Target, an HPF/RaiA family ribosome-associated protein from Mycoplasmoides: MTNLNLQIRWKNMDKDVLAEEYFYNKITKLLDFNFVNVDEKFKAEITYYAKSNKYKSSLSFAIKGRPDVHAKSNEYSNLQHSINELVEKTLDQLRRIKTQFKNN

Starting design, an antibody Fv: VH: EVQLQQSGPDLVKPGASVKISCKTSGYTFTNYIMHWVKQSHGKSLEWIGGISPDLDYASYNQKFKDKATMTVDKSSSTGYMELRSLTSEDSAVYYCTRGDLKKRSGGDLSYWGQGTLVTVSS VL: DIQMTQTTSSLSASLGDRVTITCSASQGIDNYLNWYQQKPDGTVKLLIYYASRLQSGVPSRFSGSGSGTDYSLTISNLEPEDIATYYCQQSDSLPLTFGGGTKLEIK

Backbone model:
Amino acid sequence: MTNLNLQIRWKNMDKDVLAEEYFYNKITKLLDFNFVNVDEKFKAEITYYAKSNKYKSSLSFAIKGRPDVHAKSNEYSNLQHSINELVEKTLDQLRRIKTQFKNN
Amino acid sequence: EVQLQQSGPDLVKPGASVKISCKTSGYTFTNYIMHWVKQSHGKSLEWIGGISPDLDYASYNQKFKDKATMTVDKSSSTGYMELRSLTSEDSAVYYCTRGDLKKRSGGDLSYWGQGTLVTVSS
Amino acid sequence: DIQMTQTTSSLSASLGDRVTITCSASQGIDNYLNWYQQKPDGTVKLLIYYASRLQSGVPSRFSGSGSGTDYSLTISNLEPEDIATYYCQQSDSLPLTFGGGTKLEIK
Repeated sequence: MTNLNLQIRWKNMDKDVLAEEYFYNKITKLLDFNFVNVDEKFKAEITYYAKSNKYKSSLSFAIKGRPDVHAKSNEYSNLQHSINELVEKTLDQLRRIKTQFKNN
Repeated sequence: EVQLQQSGPDLVKPGASVKISCKTSGYTFTNYIMHWVKQSHGKSLEWIGGISPDLDYASYNQKFKDKATMTVDKSSSTGYMELRSLTSEDSAVYYCTRGDLKKRSGGDLSYWGQGTLVTVSS
Repeated sequence: DIQMTQTTSSLSASLGDRVTITCSASQGIDNYLNWYQQKPDGTVKLLIYYASRLQSGVPSRFSGSGSGTDYSLTISNLEPEDIATYYCQQSDSLPLTFGGGTKLEIK
């Protein structure tokens, strides 16, 4: 297991220990990009909306020599779906950054 | 009523495998985590792992990652735990139990099965 | 891993007594502390979750308190049905871990 520094803030809900481990494991893919450093602080927030029974997640972290990455999911009734979308949106941003680097 | 009904006791030989079932009723199976817990001879309780049908994800205590495999069958609302390469150290009572997700940590074990005694002949 | 310690392994008390069982964690667990009752027949029941919240269907004579690393379960007005072993358990992080148990006997 990598030593990622992940901080999750649980808003309007209690922590979910399996979801926390799931999230941690999913973001290890971000380290496939050489401009993402394991020593960076990965700040996440998971928000529960009681009226709609939905979840939203977000992630922020610094990358080498570029503005910070910020991503957020849409609202989903399934927390896994929120986390999966967040990670895919984050990966999409990183792929775009990688392409921009190659072009200049 | 919430119920977790486990399969009956097993007497098995060293080196064999056993698969314990945990059939649930009285709640929506996919809204909760199913955990498995070991208790040797009225001793301390040990968490084996937890499986979330909704996350399609299983987490194992490092001590049991090479011993236990947890699976679920959503259509029958039933969880399973297989123990492999049995030794006398695996003789214990095994419990399935429900971890509540919404507004809880998922690690508070709200309802328990009756336990399944596994005895490994030495 | 977070170690959970119940220093008292067995305890004797009289019917009607107020009994307190203690539990400590090797690090802070932010009130993610649960209490379980295991009857002699092996039946296990959640009593208290999140340090002090009473599980549905549990008699109000059970209560929990504490914070940080130090937690306790209190049984007021002890009844014969309370003969059991009591376990604390942390749910702050994986792996989930249990105390060694405190066996309660009525003298």

How does this Fv sit on its target? Both chains reach the surface. H: marks the heavy chain and L: the light chain, each numbered straight through from its first residue; residues without a prefix belong to the target. H:Leu55 nestles among Leu18, Ala19, Tyr22 and Gln80, while H:Tyr57 and H:Ser59 hydrogen-bond to Glu21. H:Lys102 bonds to Asn53. On the other side, L:Arg53 and L:Asp92 form salt bridges with Asp14 and Lys15, L:Tyr32 holds the backbone of Lys15, and L:Leu94 lies against Val17 and Leu18.

All structures and outcomes here are computed; nothing has been measured. Each step changes the reference, the best-ranked design so far.

## Step 1: L:Asp92→Ser

What happens when an acidic residue in the third light-chain loop becomes a small, neutral one?

Prediction: the variant ranks better and becomes the reference. Asp92 makes a salt bridge with Lys15 and a backbone hydrogen bond to it; Ser92 keeps only the backbone bond. H:Tyr57 also loses its contact with Glu21. The contacts don't explain the gain, though they suggest that the salt bridge is dispensable in this model.

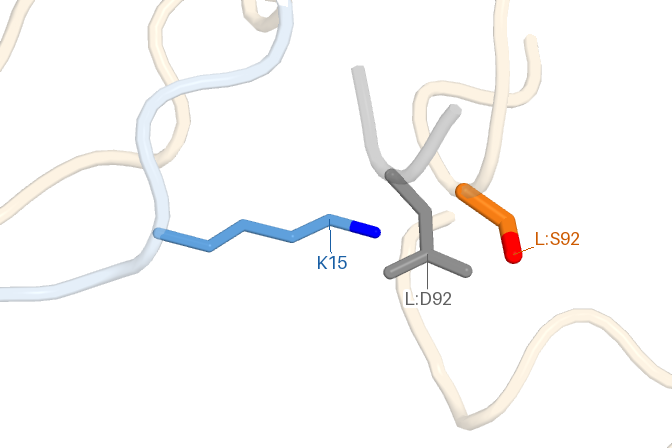
Close-up of L:Asp92→Ser beside target Lys15, with the old side chain gray, the new one orange and the target blue. Dashes in these pictures mark polar contacts in a single prediction; a bond that most other predictions lack is treated as absent in the text.

## Step 2: H:Gly107→Phe

Is there room for a large aromatic ring in the third heavy-chain loop, where glycine has no side chain at all?

Prediction: this scores far below the reference, which stays as it is. Gly107 only grazes Val17, and the model cannot place Phe107 with confidence. The likely reason is size: the ring may be too bulky for this spot.

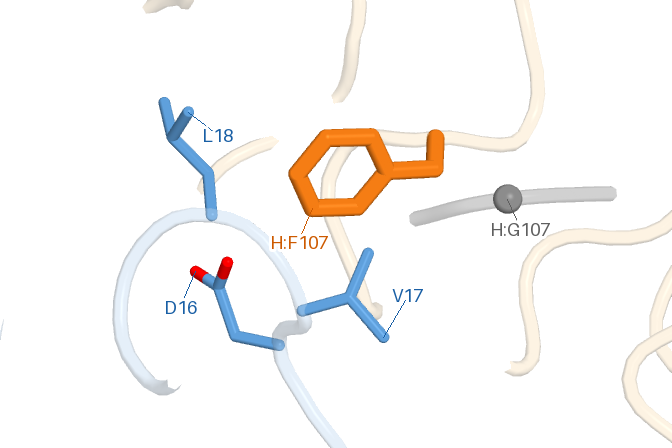
Close-up of H:Gly107→Phe near target Asp16, Val17 and Leu18.

## Step 3: H:Leu101→Val

What does trimming a greasy side chain do, earlier in the same loop?

Prediction: predicted binding is improved, and Val101 joins the reference. The residue itself says little, since Leu101 just brushes Asp16 and Val101 just brushes Tyr55. Elsewhere, H:Asp54 gains a hydrogen bond to His81 and L:Tyr50 settles against Asp14, while H:Lys102 leaves Tyr48. Those gains may contribute, but the contacts don't settle the matter.

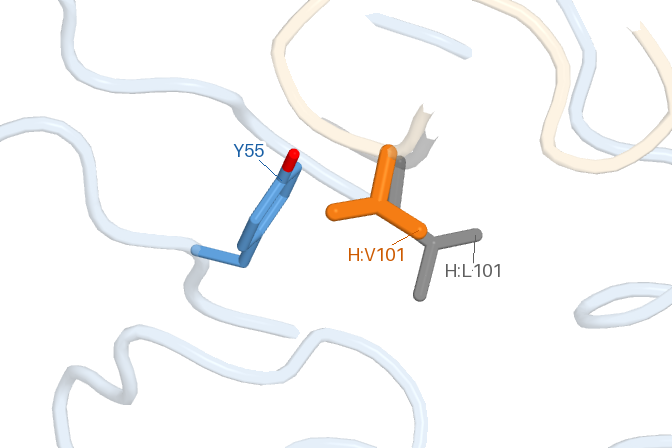
Close-up of H:Leu101→Val near target Tyr55, with the old binder laid onto the new pose.

## Step 4: H:Gly106→Leu

And if a neighboring glycine in this loop takes on a greasy side chain?

Prediction: the design ranks far worse, so Gly106 stays. Glycine lightly touches Asp16 and Leu18; leucine rests against Asp16 instead. A greasy side chain beside a charged one is a poor match, which may be part of the cost.

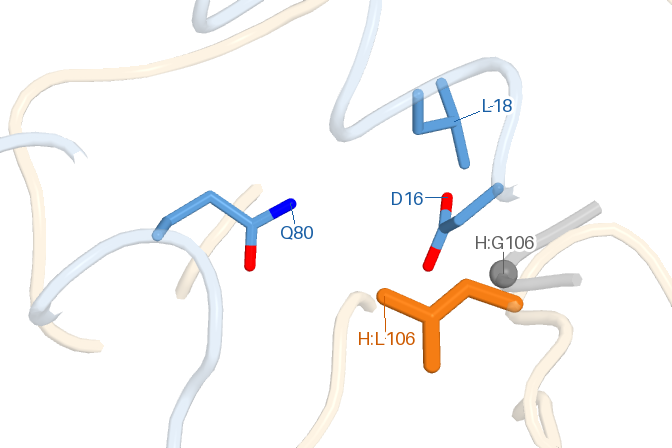
Close-up of H:Gly106→Leu near target Asp16, Leu18 and Gln80.

## Step 5: H:Lys102→Arg

Does it matter which positively charged residue sits at this point in the third heavy-chain loop?

Prediction: predicted binding is essentially unchanged, and the reference keeps its lysine. Both residues make a backbone hydrogen bond to Tyr55. Arg102 adds contact with Asn53, while H:Asp54 loses its contact with His81. The swap preserves the positive charge, which probably explains why so little changes.

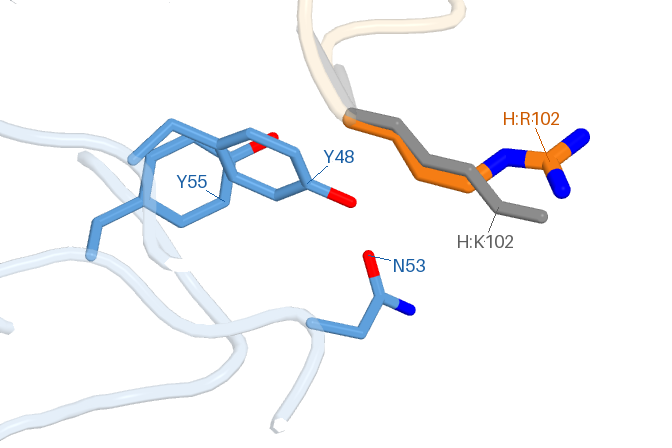
Close-up of H:Lys102→Arg near target Tyr48, Asn53 and Tyr55.

## Step 6: H:Ser59→Gly

How much does one small hydroxyl group in the second heavy-chain loop contribute?

Prediction: the glycine variant scores below the reference and is not carried forward. Ser59 hydrogen-bonds to Glu21; Gly59, with no side chain to do so, merely skims Leu18 and Glu21. The lost bond is the likely reason. Other contacts shift both ways: H:Ile33 gains Leu18, H:Tyr57 gains a bond to Asn25 and H:Lys102 regains Tyr48, but H:Tyr57 lets go of Leu18 and H:Asp54 of His81.

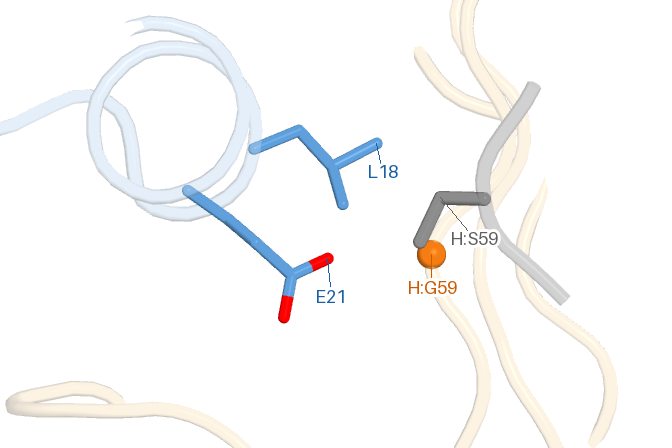
Close-up of H:Ser59→Gly near target Leu18 and Glu21.

## Step 7: four mutations, both chains

What if H:Tyr57→Phe + H:Gly106→Leu + L:Tyr32→Asn + L:Ser93→Asn arrive together, touching the second and third heavy-chain loops and the first and third light-chain loops?

Prediction: the combination ranks far worse, and the reference stands. Beforehand, H:Tyr57 bonds to Glu21 and the backbone of Leu18, and L:Tyr32 lies on Asp14 and Lys15 while bonding to the backbone of Lys15. H:Gly106 and L:Ser93 make only light contact. Afterwards, none of the four new residues can be placed reliably. H:Gly106→Leu does similar damage alone, so it may account for much of this; the other three cannot be judged separately.

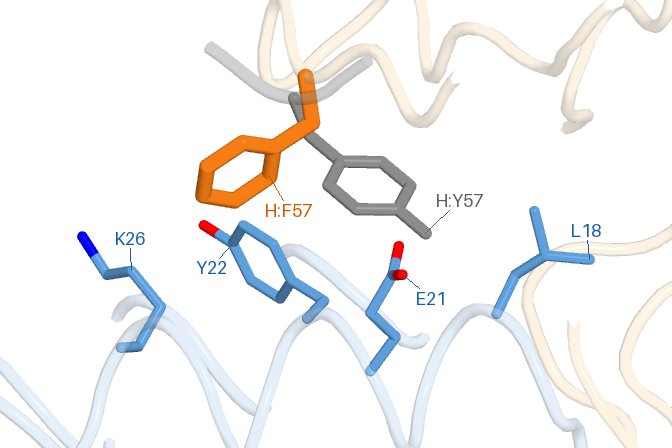
Close-up of H:Tyr57→Phe near target Leu18, Glu21, Tyr22 and Lys26, with the variant laid onto the earlier design's pose.

## Step 8: four mutations in the third loops

What do H:Val101→Phe + H:Lys103→Val + L:Ser91→Glu + L:Ser92→Gly do as a set, mixing added bulk, a lost positive charge, a new negative charge and a lost side chain?

Prediction: this set scores far below the reference, and none of it is kept. In the reference, H:Lys103 rests on Tyr48, L:Ser92 makes a backbone hydrogen bond to Lys15, and the other two barely meet the target. In the variant, the model finds no dependable position for any of the four. Which one is to blame cannot be told.

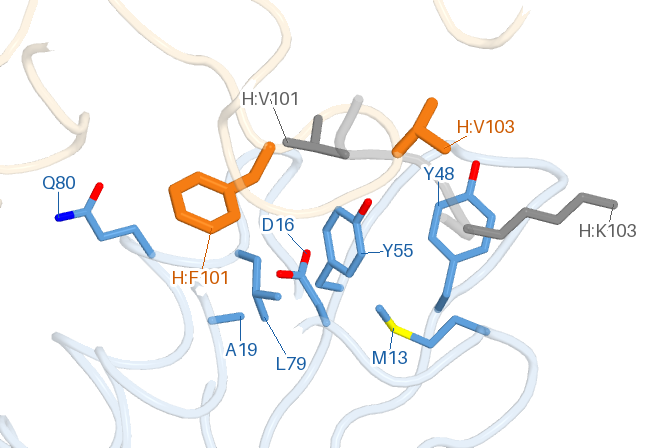
Close-up of H:Val101→Phe + H:Lys103→Val near target Met13, Asp16, Ala19, Tyr48, Tyr55, Leu79 and Gln80.

## Step 9: H:Lys103→Trp + H:Ser105→His

Can two larger, ring-bearing side chains serve in the third heavy-chain loop?

Prediction: the pair ranks far worse, leaving the reference as it was. Yet the local contacts look much the same: Trp103 lies on Tyr48 as lysine did, and His105 skims Asp14, Lys15 and Asp16 as serine did. Only L:Tyr50 loses its hold on Asp14. These contacts don't explain so large a drop, and the two mutations are not separated.

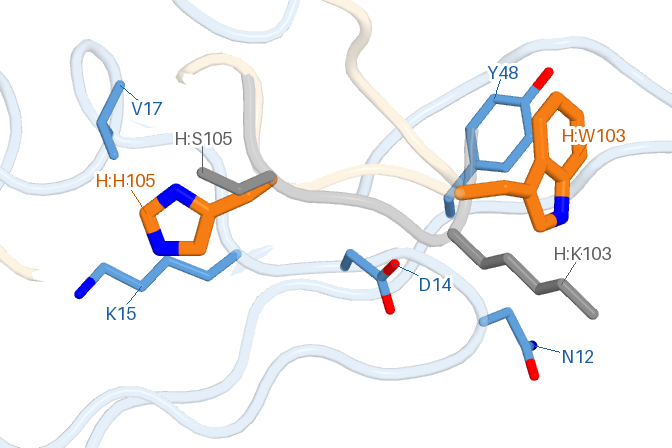
Close-up of H:Lys103→Trp + H:Ser105→His near target Asn12, Asp14, Lys15, Val17 and Tyr48, with the old binder laid onto the new pose.

## Step 10: H:Ser105→Tyr

What about a single bulky, polar aromatic at position 105?

Prediction: predicted binding is reduced, so serine remains. Tyr105 does gain a backbone hydrogen bond to Asp14, but the whole pose shifts. H:Ile33 and H:Leu55 move onto Leu18 as H:His35 leaves it; H:Asp54 picks up a backbone bond to Asn78 as H:Thr30 drops one, and its bond to His81 goes. Tyrosine's bulk may force this rearrangement.

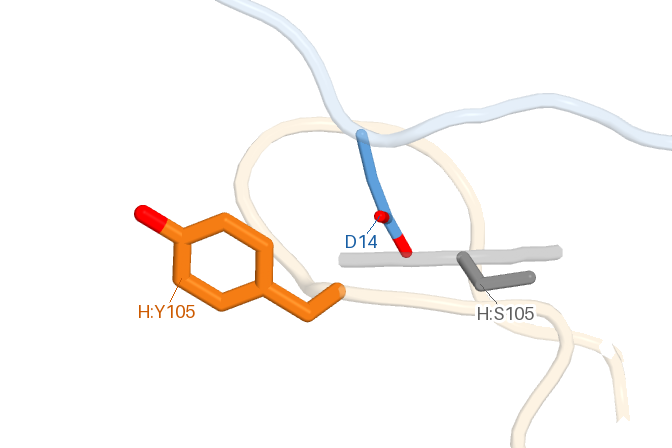
Close-up of H:Ser105→Tyr near target Asp14, with the old binder laid onto the new pose.

## Step 11: H:Thr30→Asn + H:Leu55→Glu

What follows from one polar swap in the first heavy-chain loop and a greasy-to-acidic swap in the second?

Prediction: the double variant ranks worse and is set aside. Position 30 keeps its backbone hydrogen bond to Asn78. Position 55 changes more: leucine touches Tyr22, Gln80, His81 and Asn84, whereas glutamate holds no lasting contact. H:Asp54 also leaves His81. Losing leucine's greasy contact is the likelier cause, though the pair was never split.

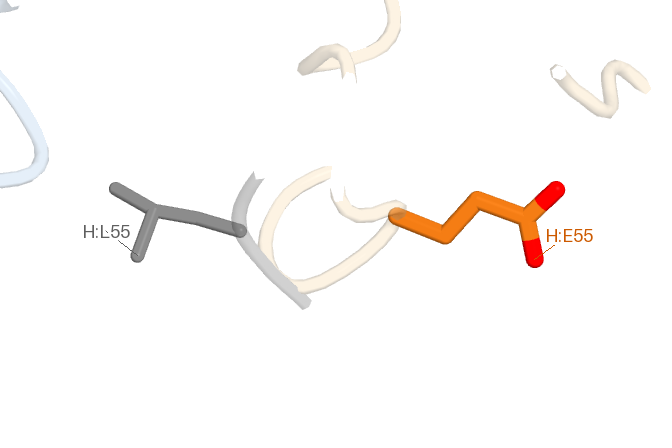
Close-up of H:Leu55→Glu, with the old binder laid onto the new pose and no target residue near enough to draw.

## Step 12: H:Ser105→Gly + H:Gly107→Asn

What if one position in the third heavy-chain loop gives up its side chain while another, two residues on, gains a polar one?

Prediction: the pair scores above the reference and replaces it. Gly105 makes a backbone hydrogen bond to Asp14, where serine only grazed the target. Asn107 bonds to Asp16 and the backbone of Val17, and rests against both. H:Lys103 reaches Tyr55 and H:Ile33 reaches Leu18, at the expense of contacts from H:Thr30, H:His35 and L:Tyr50. Asparagine's polar side chain probably helps, but the two mutations share the credit.

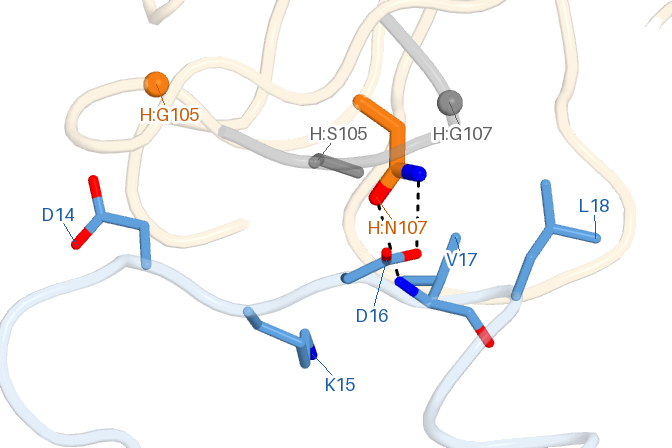
Close-up of H:Ser105→Gly + H:Gly107→Asn near target Asp14, Lys15, Asp16, Val17 and Leu18.

## Step 13: H:Tyr57→Phe + H:Asn107→Ser

Can the second heavy-chain loop spare a hydroxyl while the third makes do with a shorter polar side chain?

Prediction: together they rank worse, and the reference keeps Tyr57 and Asn107. Phe57 still lies against Leu18, Glu21 and Tyr22 but loses tyrosine's hydrogen bonds to Glu21 and the backbone of Leu18. Ser107 keeps the bond to Asp16 and gives up Val17. H:Lys103 also loses Tyr55. Serine's shorter reach is one plausible reason; the pair leaves the shares unknown.

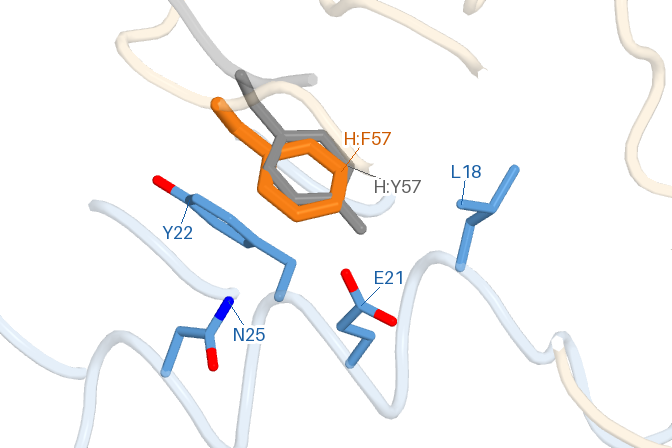
Close-up of H:Tyr57→Phe near target Leu18, Glu21, Tyr22 and Asn25.

## Step 14: L:Asp30→Ser

Does removing a negative charge from the first light-chain loop register at all?

Prediction: the variant scores about level with the reference, which is left alone. Neither Asp30 nor Ser30 holds any lasting contact with the target, which fits the flat result.

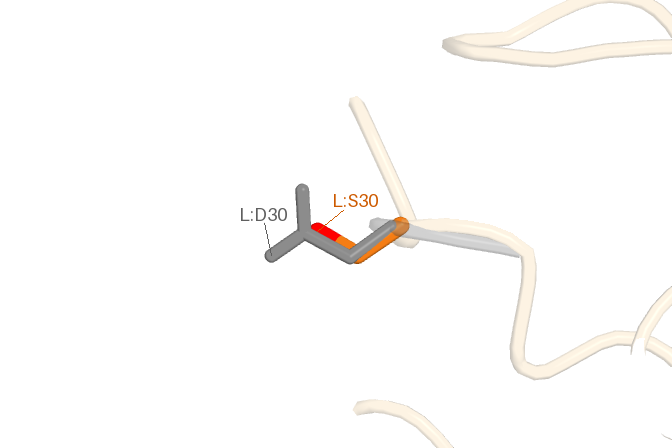
Close-up of L:Asp30→Ser, with no target residue near enough to draw.

## Step 15: H:Tyr57→Asn

If position 57 swaps its aromatic ring for a small polar group, what then?

Prediction: predicted binding is about unchanged, and the reference keeps tyrosine. Asn57 loses the hydrogen bonds to Glu21 and the backbone of Leu18, but still touches Tyr22. Perhaps those bonds contribute little here; the contacts alone would have suggested a loss.

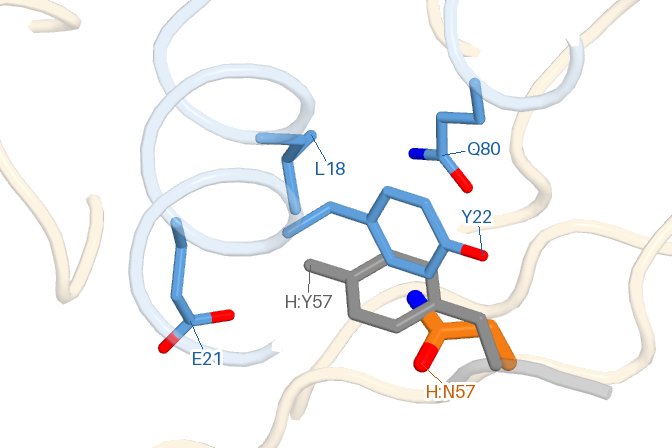
Close-up of H:Tyr57→Asn near target Leu18, Glu21, Tyr22 and Gln80.

## Step 16: four mutations, mostly heavy chain

What comes of H:Ile33→Val + H:Asp100→Glu + H:Val101→Pro + L:Asp30→Ser, spread over the first and third heavy-chain loops and the first light-chain loop?

Prediction: the set ranks better and becomes the reference. Directly, it gives contacts away: Ile33 rests on Leu18 where Val33 only brushes it, and Val101 touches Asp16 where Pro101 touches nothing lasting. Positions H:100 and L:30 make no lasting contact before or after. But the pose shifts, bringing H:Ser59 onto Leu18 and H:Lys102 onto Tyr48 and Tyr55, while H:Tyr57 loses the backbone of Leu18 and H:Lys103 loses Tyr55. The new pose may be the source of the gain. L:Asp30→Ser changes nothing alone; the other three remain unseparated.

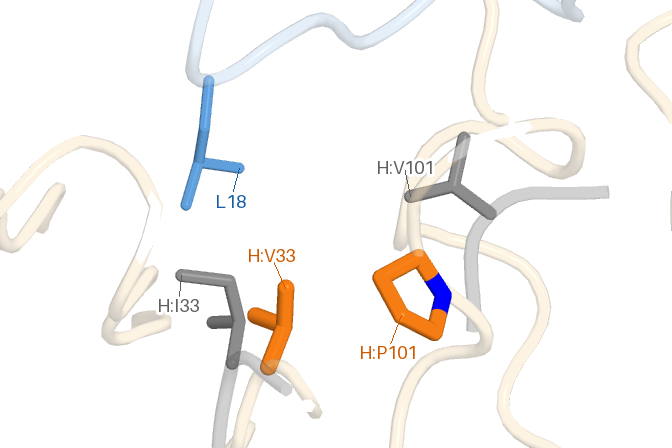
Close-up of H:Ile33→Val + H:Val101→Pro near target Leu18, with the old binder laid onto the new pose.

## The overall best

The design from step 16 is the overall best, and it ranks far better than the starting design.

Final design: VH: EVQLQQSGPDLVKPGASVKISCKTSGYTFTNYVMHWVKQSHGKSLEWIGGISPDLDYASYNQKFKDKATMTVDKSSSTGYMELRSLTSEDSAVYYCTRGEPKKRGGNDLSYWGQGTLVTVSS VL: DIQMTQTTSSLSASLGDRVTITCSASQGISNYLNWYQQKPDGTVKLLIYYASRLQSGVPSRFSGSGSGTDYSLTISNLEPEDIATYYCQQSSSLPLTFGGGTKLEIK

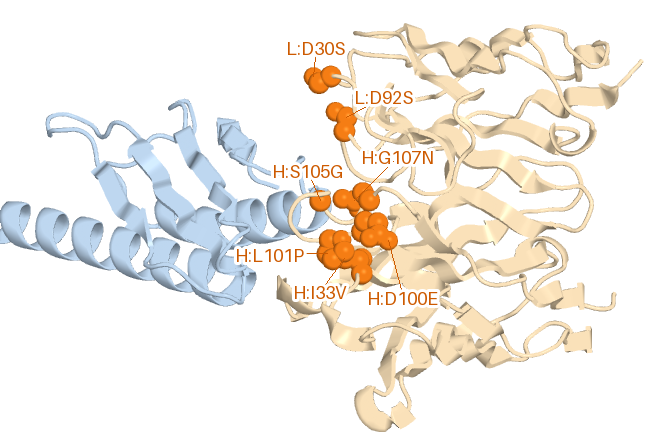
The whole final complex, target pale blue and binder pale orange, with side chains that differ from the start shown as orange spheres.

## What this target wants from a binder

What do the predictions favor? At the center, a greasy residue at H:55, set among Leu18, Ala19, Tyr22 and Leu79; glutamate there belongs to a pair that ranks worse. Beside it, H:59 favors serine, whose hydroxyl meets Glu21. H:57 is more forgiving: tyrosine makes good contacts, yet asparagine does about as well.

The third heavy-chain loop asks for restraint. Keep glycine at H:106, and avoid tyrosine at H:105 and phenylalanine at H:107. Glycine at H:105 and asparagine at H:107 look favorable, but were tested only as a pair. A positive charge suits H:102, beside Tyr48 and Tyr55. At H:101, valine is favored over leucine; proline arrives only within a successful set.

On the light chain, serine at L:92 is favored over aspartate, even at the price of a salt bridge with Lys15. L:Tyr32, L:Arg53 and L:Leu94 hold Lys15, Asp14 and the Val17–Leu18 patch in the final model. Keeping them is sensible, though no step tests any of them alone.

The broader lesson is that counting contacts is not enough: some mutations that lose them rank better, and some that keep them rank far worse.